The starting design was a nanobody (VHH) modelled against a bacterial STAS domain-containing protein, shown here as what may be a single domain.

Target sequence: MTLKIEKVSDGRKTVVRLSGRLRSEHLDELKTQIDGDQSRIALDLDGVTLVDVEVIRFLNACEESGVDLLNCWPYIREWMLREQH

Starting nanobody: QVQLVESGGGMVQPGGSLRLSCAASGFTSSDSVDSWVRRAPGKGPEWVSVIVIEAGYISYADSVEGRFTISRDNAKNTLYLQMNSLKPEDTALYYCARLAQVDDKAREYWGQGTQVTVSS

In silico complex, binder last:
């Protein structure tokens, strides 16, 4: 099972769509895909099922930096909240 | 064909215990996000607990923490919910749910539910 990363831009906003299992080993590559103006980037997580705690921390940091998180499964959102404490 | 089947529900007095089971079949991988969700009479769905084996993550709703324990037997592909110190407000139809990658798409599957009734 592989992670698929797709970027789509309309010139003002870039949506990075993720599909599969997002693990800490993928974070370096993902960071290169979202390097730039954080307020113009969204991560679409509809296709992401499995994450680990390092990814949860990364998602929290992304949101703090202005990256929009789209279509997060509820368990991911709940884990993100619990990890903030 | 993928399937989730709950069992173990029934009637129990307040303070009693029950263990729910959710047998999964037809899945090609045991890597999944497994949850218990309940629907009490006249209410919408309320998540109860989640387990992500690969990540070592378990979480409970505040209303059940300390009383309920989620676990999974990977060899049997079966999810469990041990319910202790049951209260009338735990009365509900309990569903198991699984979020998994199937055919390279994230999909959520649900069982038919098993009834738990806590009543004197």
């Amino acid at each position: 099972m592989t992670l698929k990363i797709e970027k789509v831009s309309d010139g003002r906003k870039t949506v990075v769509r993720l599909s599969g299992r997002l693990r800490s080993e993928h974070l370096d590559e993902l960071k290169t895909q979202i390097d730039g103006d954080q307020s113009r980037i969204a991560l679409d997580l509809d296709g992401v099922t499995l994450v680990d705690v390092e990814v949860i921390r990364f998602l929290n940091a992304c949101e703090e930096s202005g990256v929009d998180l789209l279509n997060c499964w509820p368990y991911i959102r709940e884990w993100m909240l619990r990890e903030q404490h | 064909q993928v399937q989730l089947v709950e069992s173990g529900g029934g009637m129990v007095q307040p303070g009693g215990s029950l263990r729910l089971s959710c047998a999964a079949s037809g899945f090609t991988s045991s890597d999944s996000v497994d949850s218990w969700v309940r629907r009490a009479p006249g209410k919408g769905p309320e998540w109860v607990s989640v387990i992500v084996i690969e990540a070592g993550y378990i979480s409970y709703a505040d209303s059940v923490e300390g009383r309920f324990t989620i676990s999974r037997d990977n060899a049997k592909n079966t999810l469990y919910l041990q319910m202790n110190s049951l209260k009338p407000e735990d009365t509900a139809l309990y569903y198991c749910a699984r979020l998994a990658q199937v055919d390279d798409k994230a999909r959520e599957y649900w069982g038919q539910g098993t009834q738990v009734t806590v009543s004197s």

All structures and binding outcomes below were computed, and none was measured. Numbering is sequential along each chain rather than by an antibody scheme.

The nanobody sat across a patch of target helix and loops rich in aromatic residues. Its Val33 (CDR1), Val52 (CDR2) and Leu99 (CDR3) gathered around the target's Tyr75, with Leu99 also touching target Thr49 and Trp73. In CDR2, Ala55 and Tyr57 rested on target Trp79, while Ser59 and framework Tyr60 hydrogen-bonded to target Arg82.

The binder's Asp31 and Glu54 formed salt bridges with target Arg21 and Arg23, respectively. In CDR3, Gln101 hydrogen-bonded to the target's loops and Glu108 lay against target Trp73.

## Round 1: Tyr57Phe and Asp104Ser

Tyr57Phe with Asp104Ser scored below the starting design. Phe57 stayed on target Trp79 and also reached Tyr75, while CDR3 position 104 lost a glancing contact with target Met1. The salt bridge from binder Glu54 to target Arg23 disappeared too, which may explain the drop, though neither change was isolated.

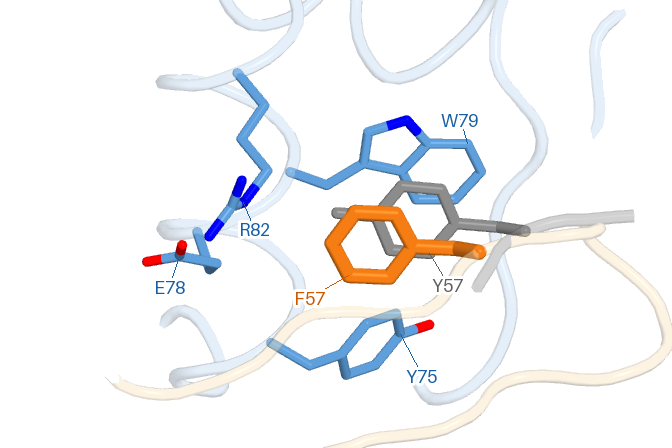
Tyr57Phe beside target Tyr75, Glu78, Trp79 and Arg82, with the old side chain gray, the new one orange and target residues blue. In every panel, a dashed line is a polar contact in that particular model; a bond that most other predictions lack is treated as absent in the text.

## Round 2: Leu99His

Leu99His made predicted binding far weaker than at the start. Leucine had nestled against target Thr49, Trp73 and Tyr75, and the variant could not be placed reliably. A flat, polar imidazole was probably a poor substitute for an aliphatic side chain on this largely hydrophobic surface.

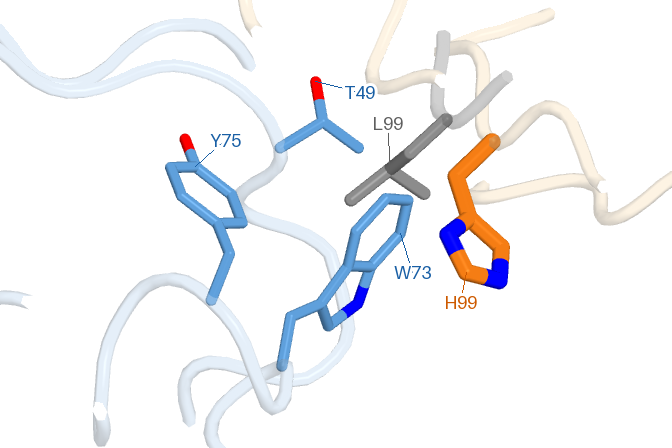
Leu99His with target Thr49, Trp73 and Tyr75.

## Round 3: Val33Thr and Asp104Ser

Together, Val33Thr and Asp104Ser scored far below the starting design, with no dependable binding mode. Threonine is shaped like valine but would put a hydroxyl into the nonpolar contact with target Tyr75. That is a plausible cost, although the loss of binder Asp104 may have contributed.

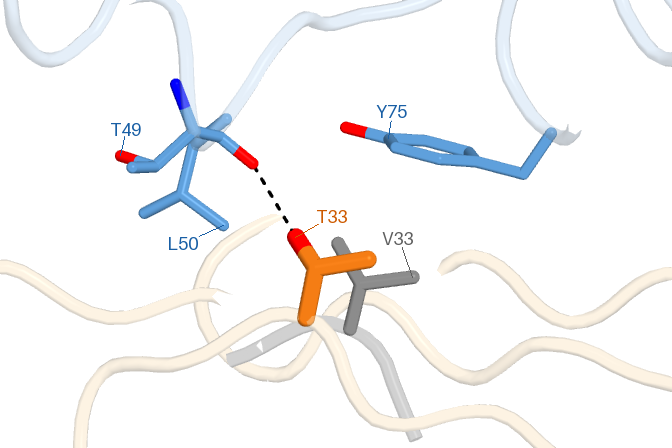
Val33Thr near target Thr49, Leu50 and Tyr75.

## Round 4: Tyr57Phe and Gln101Phe

With Tyr57Phe and Gln101Phe, predicted binding was much weaker than at the start. Position 57 remained on target Trp79. Gln101 had hydrogen-bonded to target Thr49 and the backbone of Gly20 and Gly47, whereas Phe101 merely leaned on target Met1, Gly20 and Thr49. A phenyl ring cannot replace the amide's hydrogen bonds, which likely accounted for part of the pair's loss.

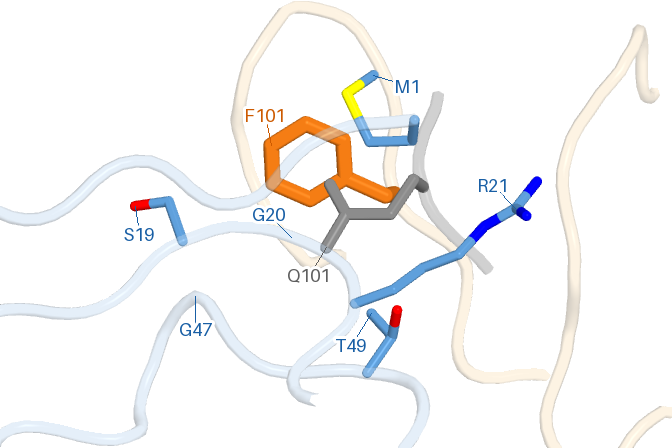
Gln101Phe among target Met1, Gly20, Gly47 and Thr49.

## Round 5: Tyr57Ile and Ser59Pro

Tyr57Ile plus Ser59Pro scored above the starting design and became the running best. Ile57 gave up the contact with target Trp79, while Pro59 replaced serine's hydrogen bond to target Arg82 with a backbone hydrogen bond and packing against that residue.

The binder's framework Trp47 gained contact with target Pro74 and a backbone hydrogen bond to Arg82, and binder Ile53 reached target Leu50. In exchange, binder Ala55 left target Trp79, and binder Tyr60 and Gln101 lost hydrogen bonds to target Arg82 and Gly47, respectively. Proline may have stiffened CDR2 in a useful shape, but the gain belonged to the pair.

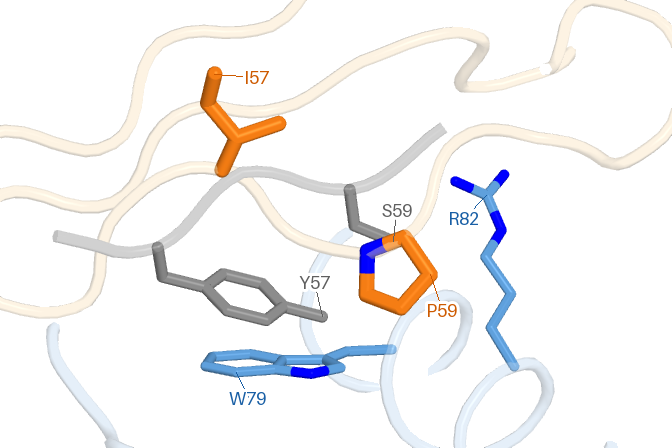
Ser59Pro and Tyr57Ile by target Trp79 and Arg82, with the old binder laid onto the new pose.

## Round 6: Pro59Ala

Pro59Ala scored far below the new running best, and its position on the target was uncertain. Alanine lacks the ring that had pressed against target Arg82 and leaves the backbone freer, so packing, rigidity or both seemed to matter.

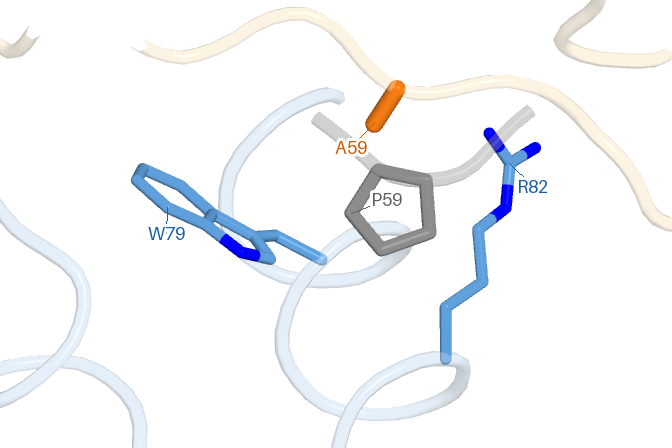
Pro59Ala overlaid on the earlier pose, with target Trp79 and Arg82.

## Round 7: Ile53Glu

Ile53Glu strengthened predicted binding and was carried forward into the running best. Like isoleucine, this CDR2 glutamate lay against target Leu50, and neighboring binder Val52 gained contact with target Trp79. Extra negative charge may have suited a site bearing the target's Arg21 and Arg23, but Glu53 formed no salt bridge, so the contacts explained the gain only partly.

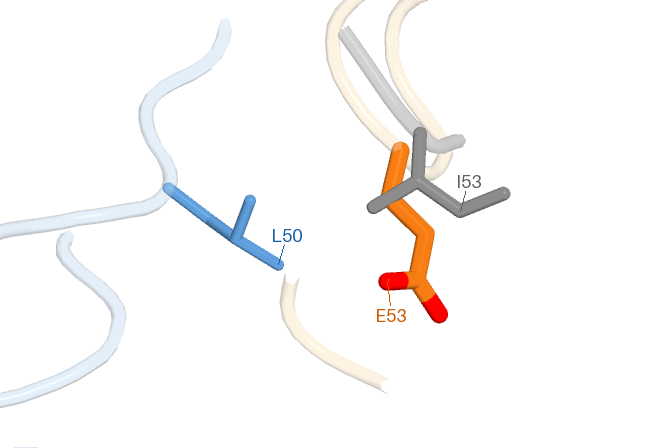
Ile53Glu next to target Leu50.

## Round 8: Pro59Ser and Glu108Leu

Combining Pro59Ser with Glu108Leu left predicted binding far weaker than for the running best. No convincing complex emerged. The changes removed the ring lying on target Arg82 and the acidic side chain lying on target Trp73. Round 6 made the proline a likely cause, without clearing Leu108.

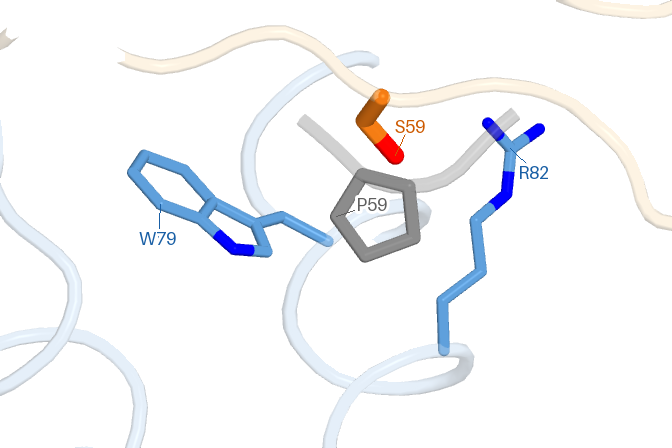
Pro59Ser overlaid on the earlier pose, with target Trp79 and Arg82.

## Round 9: Ile58Glu

Ile58Glu scored far below the running best. In CDR2, Ile58 had rested on target Trp79, but glutamate found no lasting contact. Binder Ile57 and Pro59 met Trp79 instead, while binder Trp47 and Pro59 lost their backbone hydrogen bonds to target Arg82. A carboxylate apparently could not stand in for hydrophobic packing against the indole.

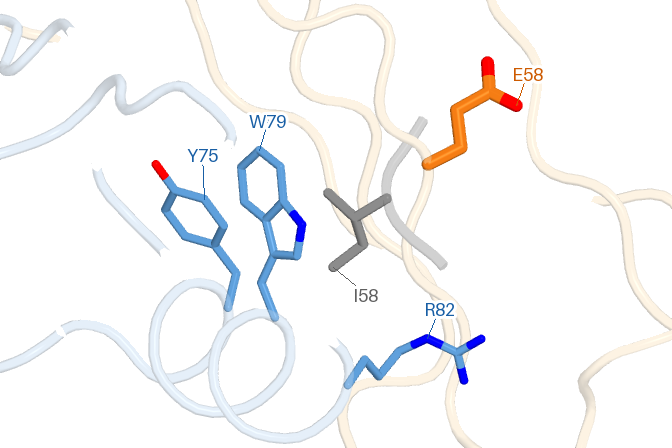
Ile58Glu with target Tyr75, Trp79 and Arg82.

## Round 10: Ile58Pro and Glu108Arg

Ile58Pro and Glu108Arg together weakened predicted binding sharply, leaving no trustworthy pose. Proline may have distorted the strand facing target Trp79, while arginine reversed the charge beside target Trp73. Their effects could not be separated.

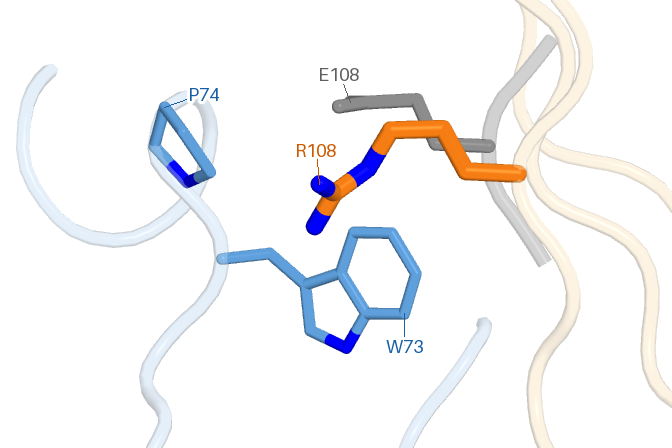
Glu108Arg beside target Trp73 and Pro74.

## Round 11: Val33His and Gln101Thr

The pair Val33His and Gln101Thr scored far below the running best and could not be positioned with confidence. Histidine brought a larger, polar ring where valine had met target Tyr75. Threonine was probably too short to reproduce glutamine's hydrogen bonds to target Gly47 and Thr49. Either could have been costly.

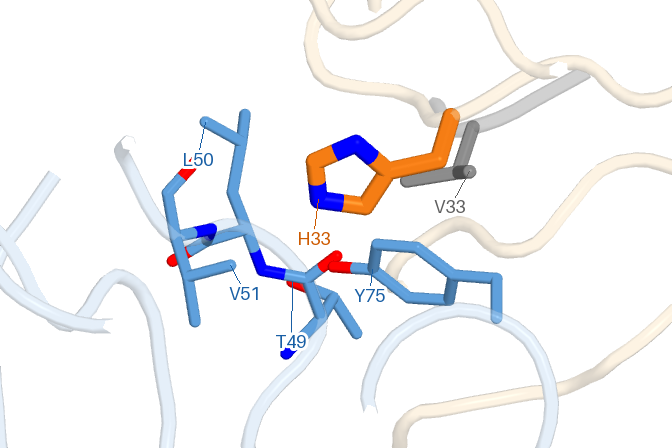
Val33His near target Thr49, Leu50, Val51 and Tyr75.

## Round 12: Ser32Trp and Ala55Tyr

Ser32Trp with Ala55Tyr scored about level with the running best and was not kept. CDR1 position 32 only grazed target Leu50 with either side chain. Tyr55 packed against target Val53 and Trp79, where alanine had hardly reached the surface. However, binder Val52 left Trp79 and binder Glu53 left target Leu50, so gains and losses may have cancelled.

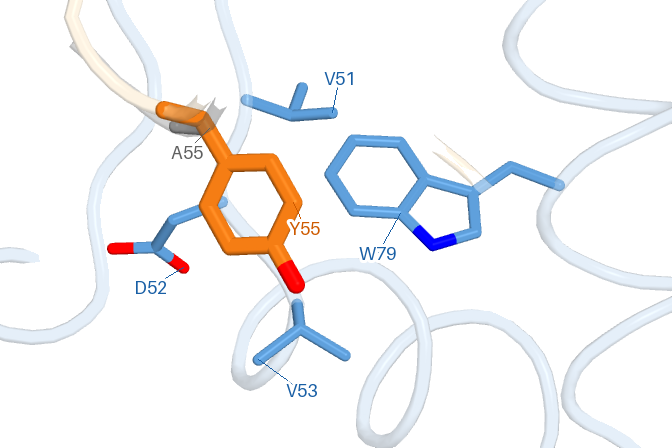
Ala55Tyr with target Val51, Asp52, Val53 and Trp79.

## Round 13: Val52Ile and Leu99His

After Val52Ile and Leu99His, predicted binding was far weaker than for the running best. Ile52 kept valine's contacts with target Tyr75 and Trp79. His99 kept leucine's partners and added a hydrogen bond to the backbone of target Val48. Yet binder Gln101 lost its hydrogen bond to target Thr49, and binder Glu53 came off target Leu50, suggesting that the new side chains fitted at their neighbors' expense.

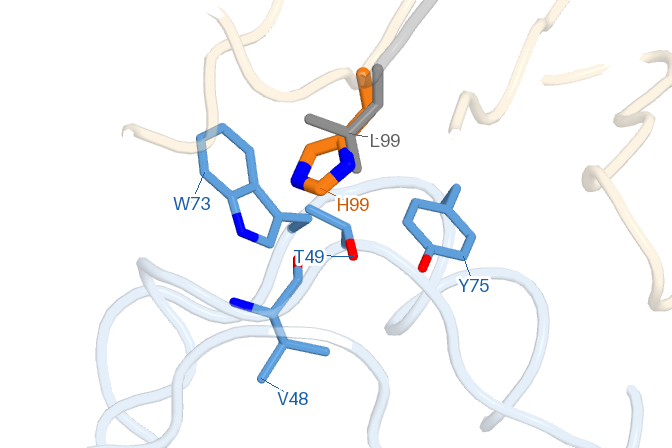
Leu99His among target Val48, Thr49, Trp73 and Tyr75.

## Round 14: Ile58Trp

Ile58Trp scored below the running best. The larger side chain retained target Trp79 and extended to Glu78 and Arg82. Despite some added packing elsewhere, binder Val52, Glu53 and Pro59 no longer packed against target Tyr75, Leu50 and Arg82, respectively. Hydrophobic bulk seemed better tolerated here than charge, but it probably displaced useful contacts.

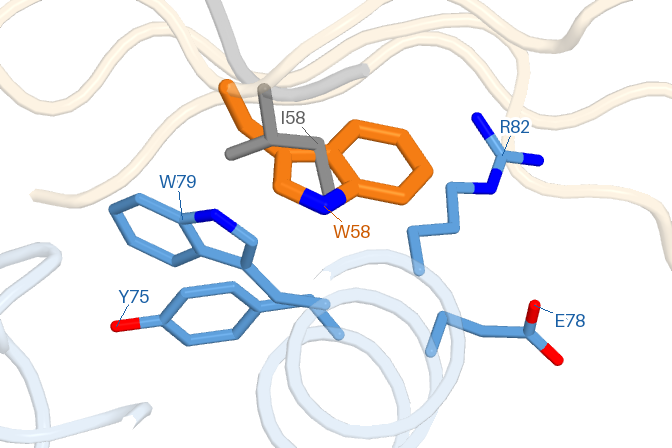
Ile58Trp beside target Tyr75, Glu78, Trp79 and Arg82.

## Round 15: Val50Tyr and Pro59Tyr

Val50Tyr plus Pro59Tyr gave much weaker predicted binding and no reliable complex. In CDR2, Val50 had touched target Tyr75, where there may have been little room for another ring. The proline against target Arg82 was also gone, so crowding at position 50 remained only a possibility.

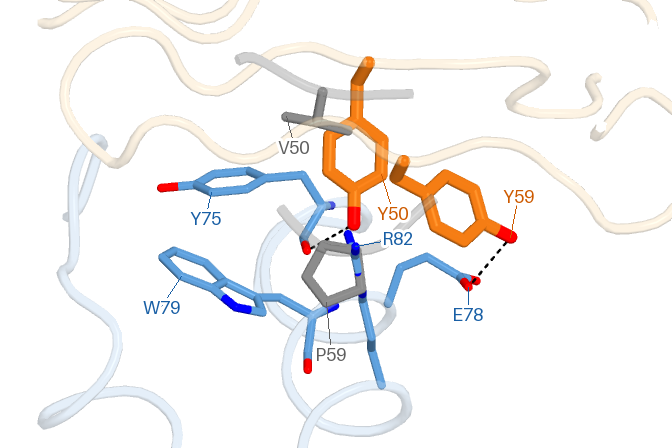
Val50Tyr and Pro59Tyr with target Tyr75, Glu78, Trp79 and Arg82.

## Round 16: Glu54Arg and Leu99Val

Glu54Arg with Leu99Val scored far below the running best. Glu54 had formed salt bridges with target Arg21 and Arg23, whereas Arg54 put a positive charge close to Arg21. The shorter Val99 still reached target Trp73 but lost Thr49 and Tyr75. Repulsion and reduced packing probably both contributed.

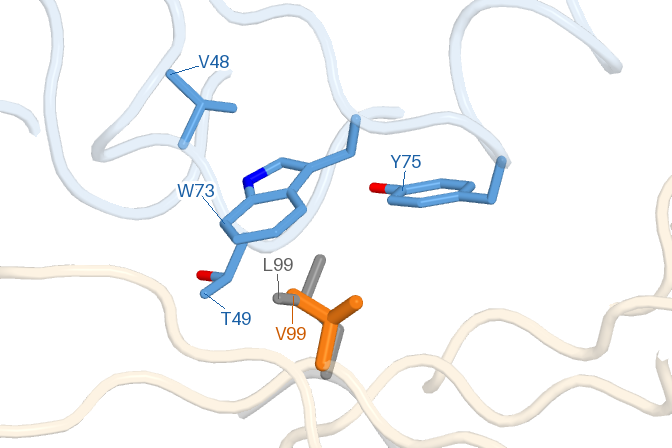
Leu99Val near target Val48, Thr49, Trp73 and Tyr75.

## Round 17: Leu99His

Leu99His, now made alone on the running best, weakened predicted binding. Histidine retained the packing against target Thr49, Trp73 and Tyr75 and bonded to the backbone of target Val48, but binder Gln101 again lost its hydrogen bond to Thr49. That looked like a poor trade. The drop was smaller than in round 13, suggesting that Val52Ile had added its own cost there.

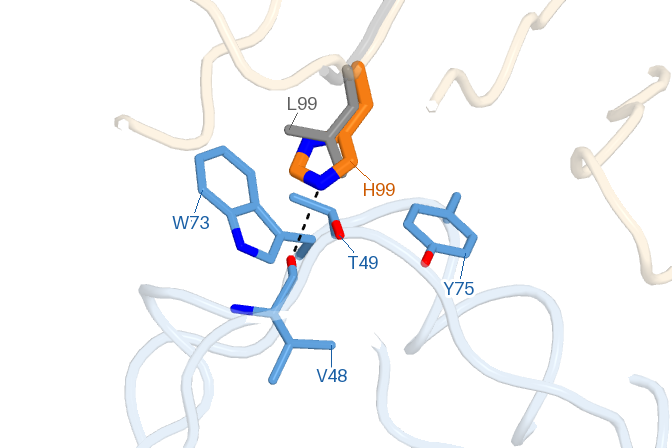
Leu99His with target Val48, Thr49, Trp73 and Tyr75.

## Round 18: Pro59Ser and Leu99His

Paired, Pro59Ser and Leu99His scored far below the running best, and no settled pose was found. Since histidine alone had cost less, removing the proline from target Arg82 appeared to deepen the loss.

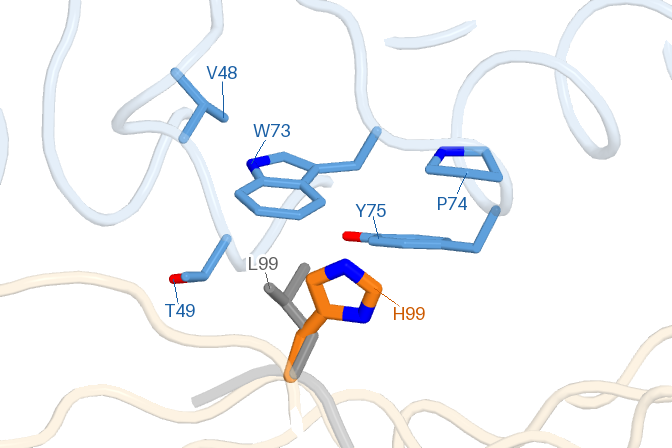
Leu99His overlaid on the earlier pose, with target Val48, Thr49, Trp73, Pro74 and Tyr75.

## Round 19: Ser32Gly and Val33Tyr

With Ser32Gly and Val33Tyr, predicted binding was far weaker than for the running best. Gly32 still only brushed target Leu50. Tyr33 spread beyond target Tyr75 to Thr49, Leu50 and Val51, hydrogen-bonding to Tyr75 and the Val51 backbone. Meanwhile, binder Val52 lost target Tyr75 and binder Glu53 lost target Leu50. The ring may have pushed CDR2 aside, or glycine may have loosened CDR1.

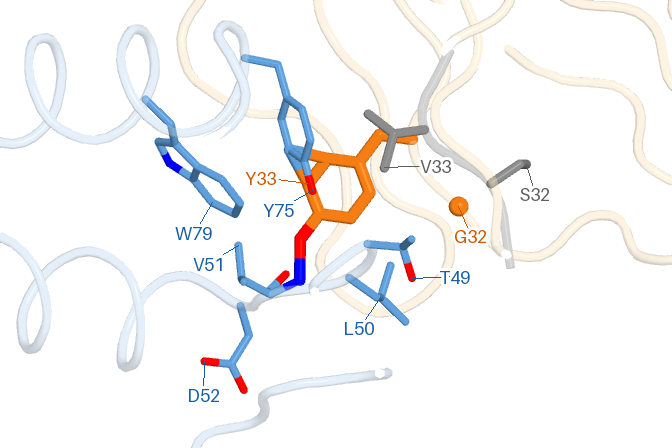
Val33Tyr and Ser32Gly near target Thr49, Leu50, Val51 and Tyr75.

## The resulting design and what the target favored

The best design overall came from round 7. It carried Ile53Glu, Tyr57Ile and Ser59Pro and scored above the start, with a moderately confident predicted interface.

Final nanobody: QVQLVESGGGMVQPGGSLRLSCAASGFTSSDSVDSWVRRAPGKGPEWVSVIVEEAGIIPYADSVEGRFTISRDNAKNTLYLQMNSLKPEDTALYYCARLAQVDDKAREYWGQGTQVTVSS

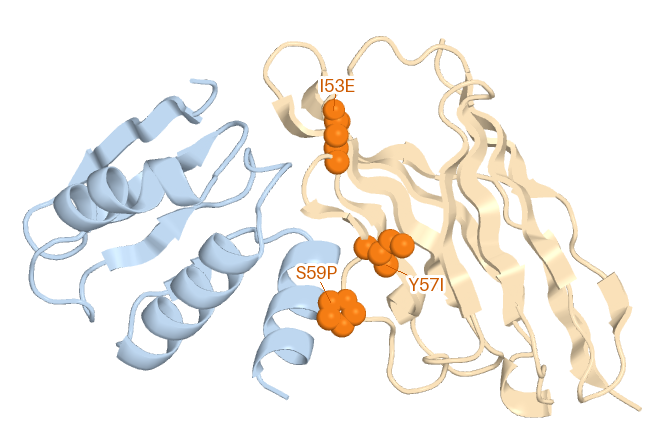
The whole final complex, with the target pale blue, the binder pale orange and side chains that differ from the start as orange spheres.

The predictions favored compact aliphatic side chains against the target's aromatic residues: binder Val33, Val50 and Val52 around target Tyr75, binder Val52 and Ile58 on target Trp79, and binder Leu99 across target Thr49, Trp73 and Tyr75. At target Arg82, they favored binder Pro59, introduced alongside Ile57 and supported by framework Trp47.

Around that core, the preferred design paired acidic binder Asp31 and Glu54 with the target's Arg21 and Arg23 patch and placed binder Glu53 by target Leu50. Its Gln101 supplied a long hydrogen-bonding side chain for target Gly47 and Thr49.

On the binder, the predictions argued most directly against replacing Pro59, putting histidine at 99, or putting an acid or a bulky ring at 58. Paired changes also cautioned against polar or large residues at 33, positive charge at 54 and loss of the amide at 101. Bigger side chains often touched more of the target without improving predicted binding, so a new contact was best weighed against what its neighbors lost.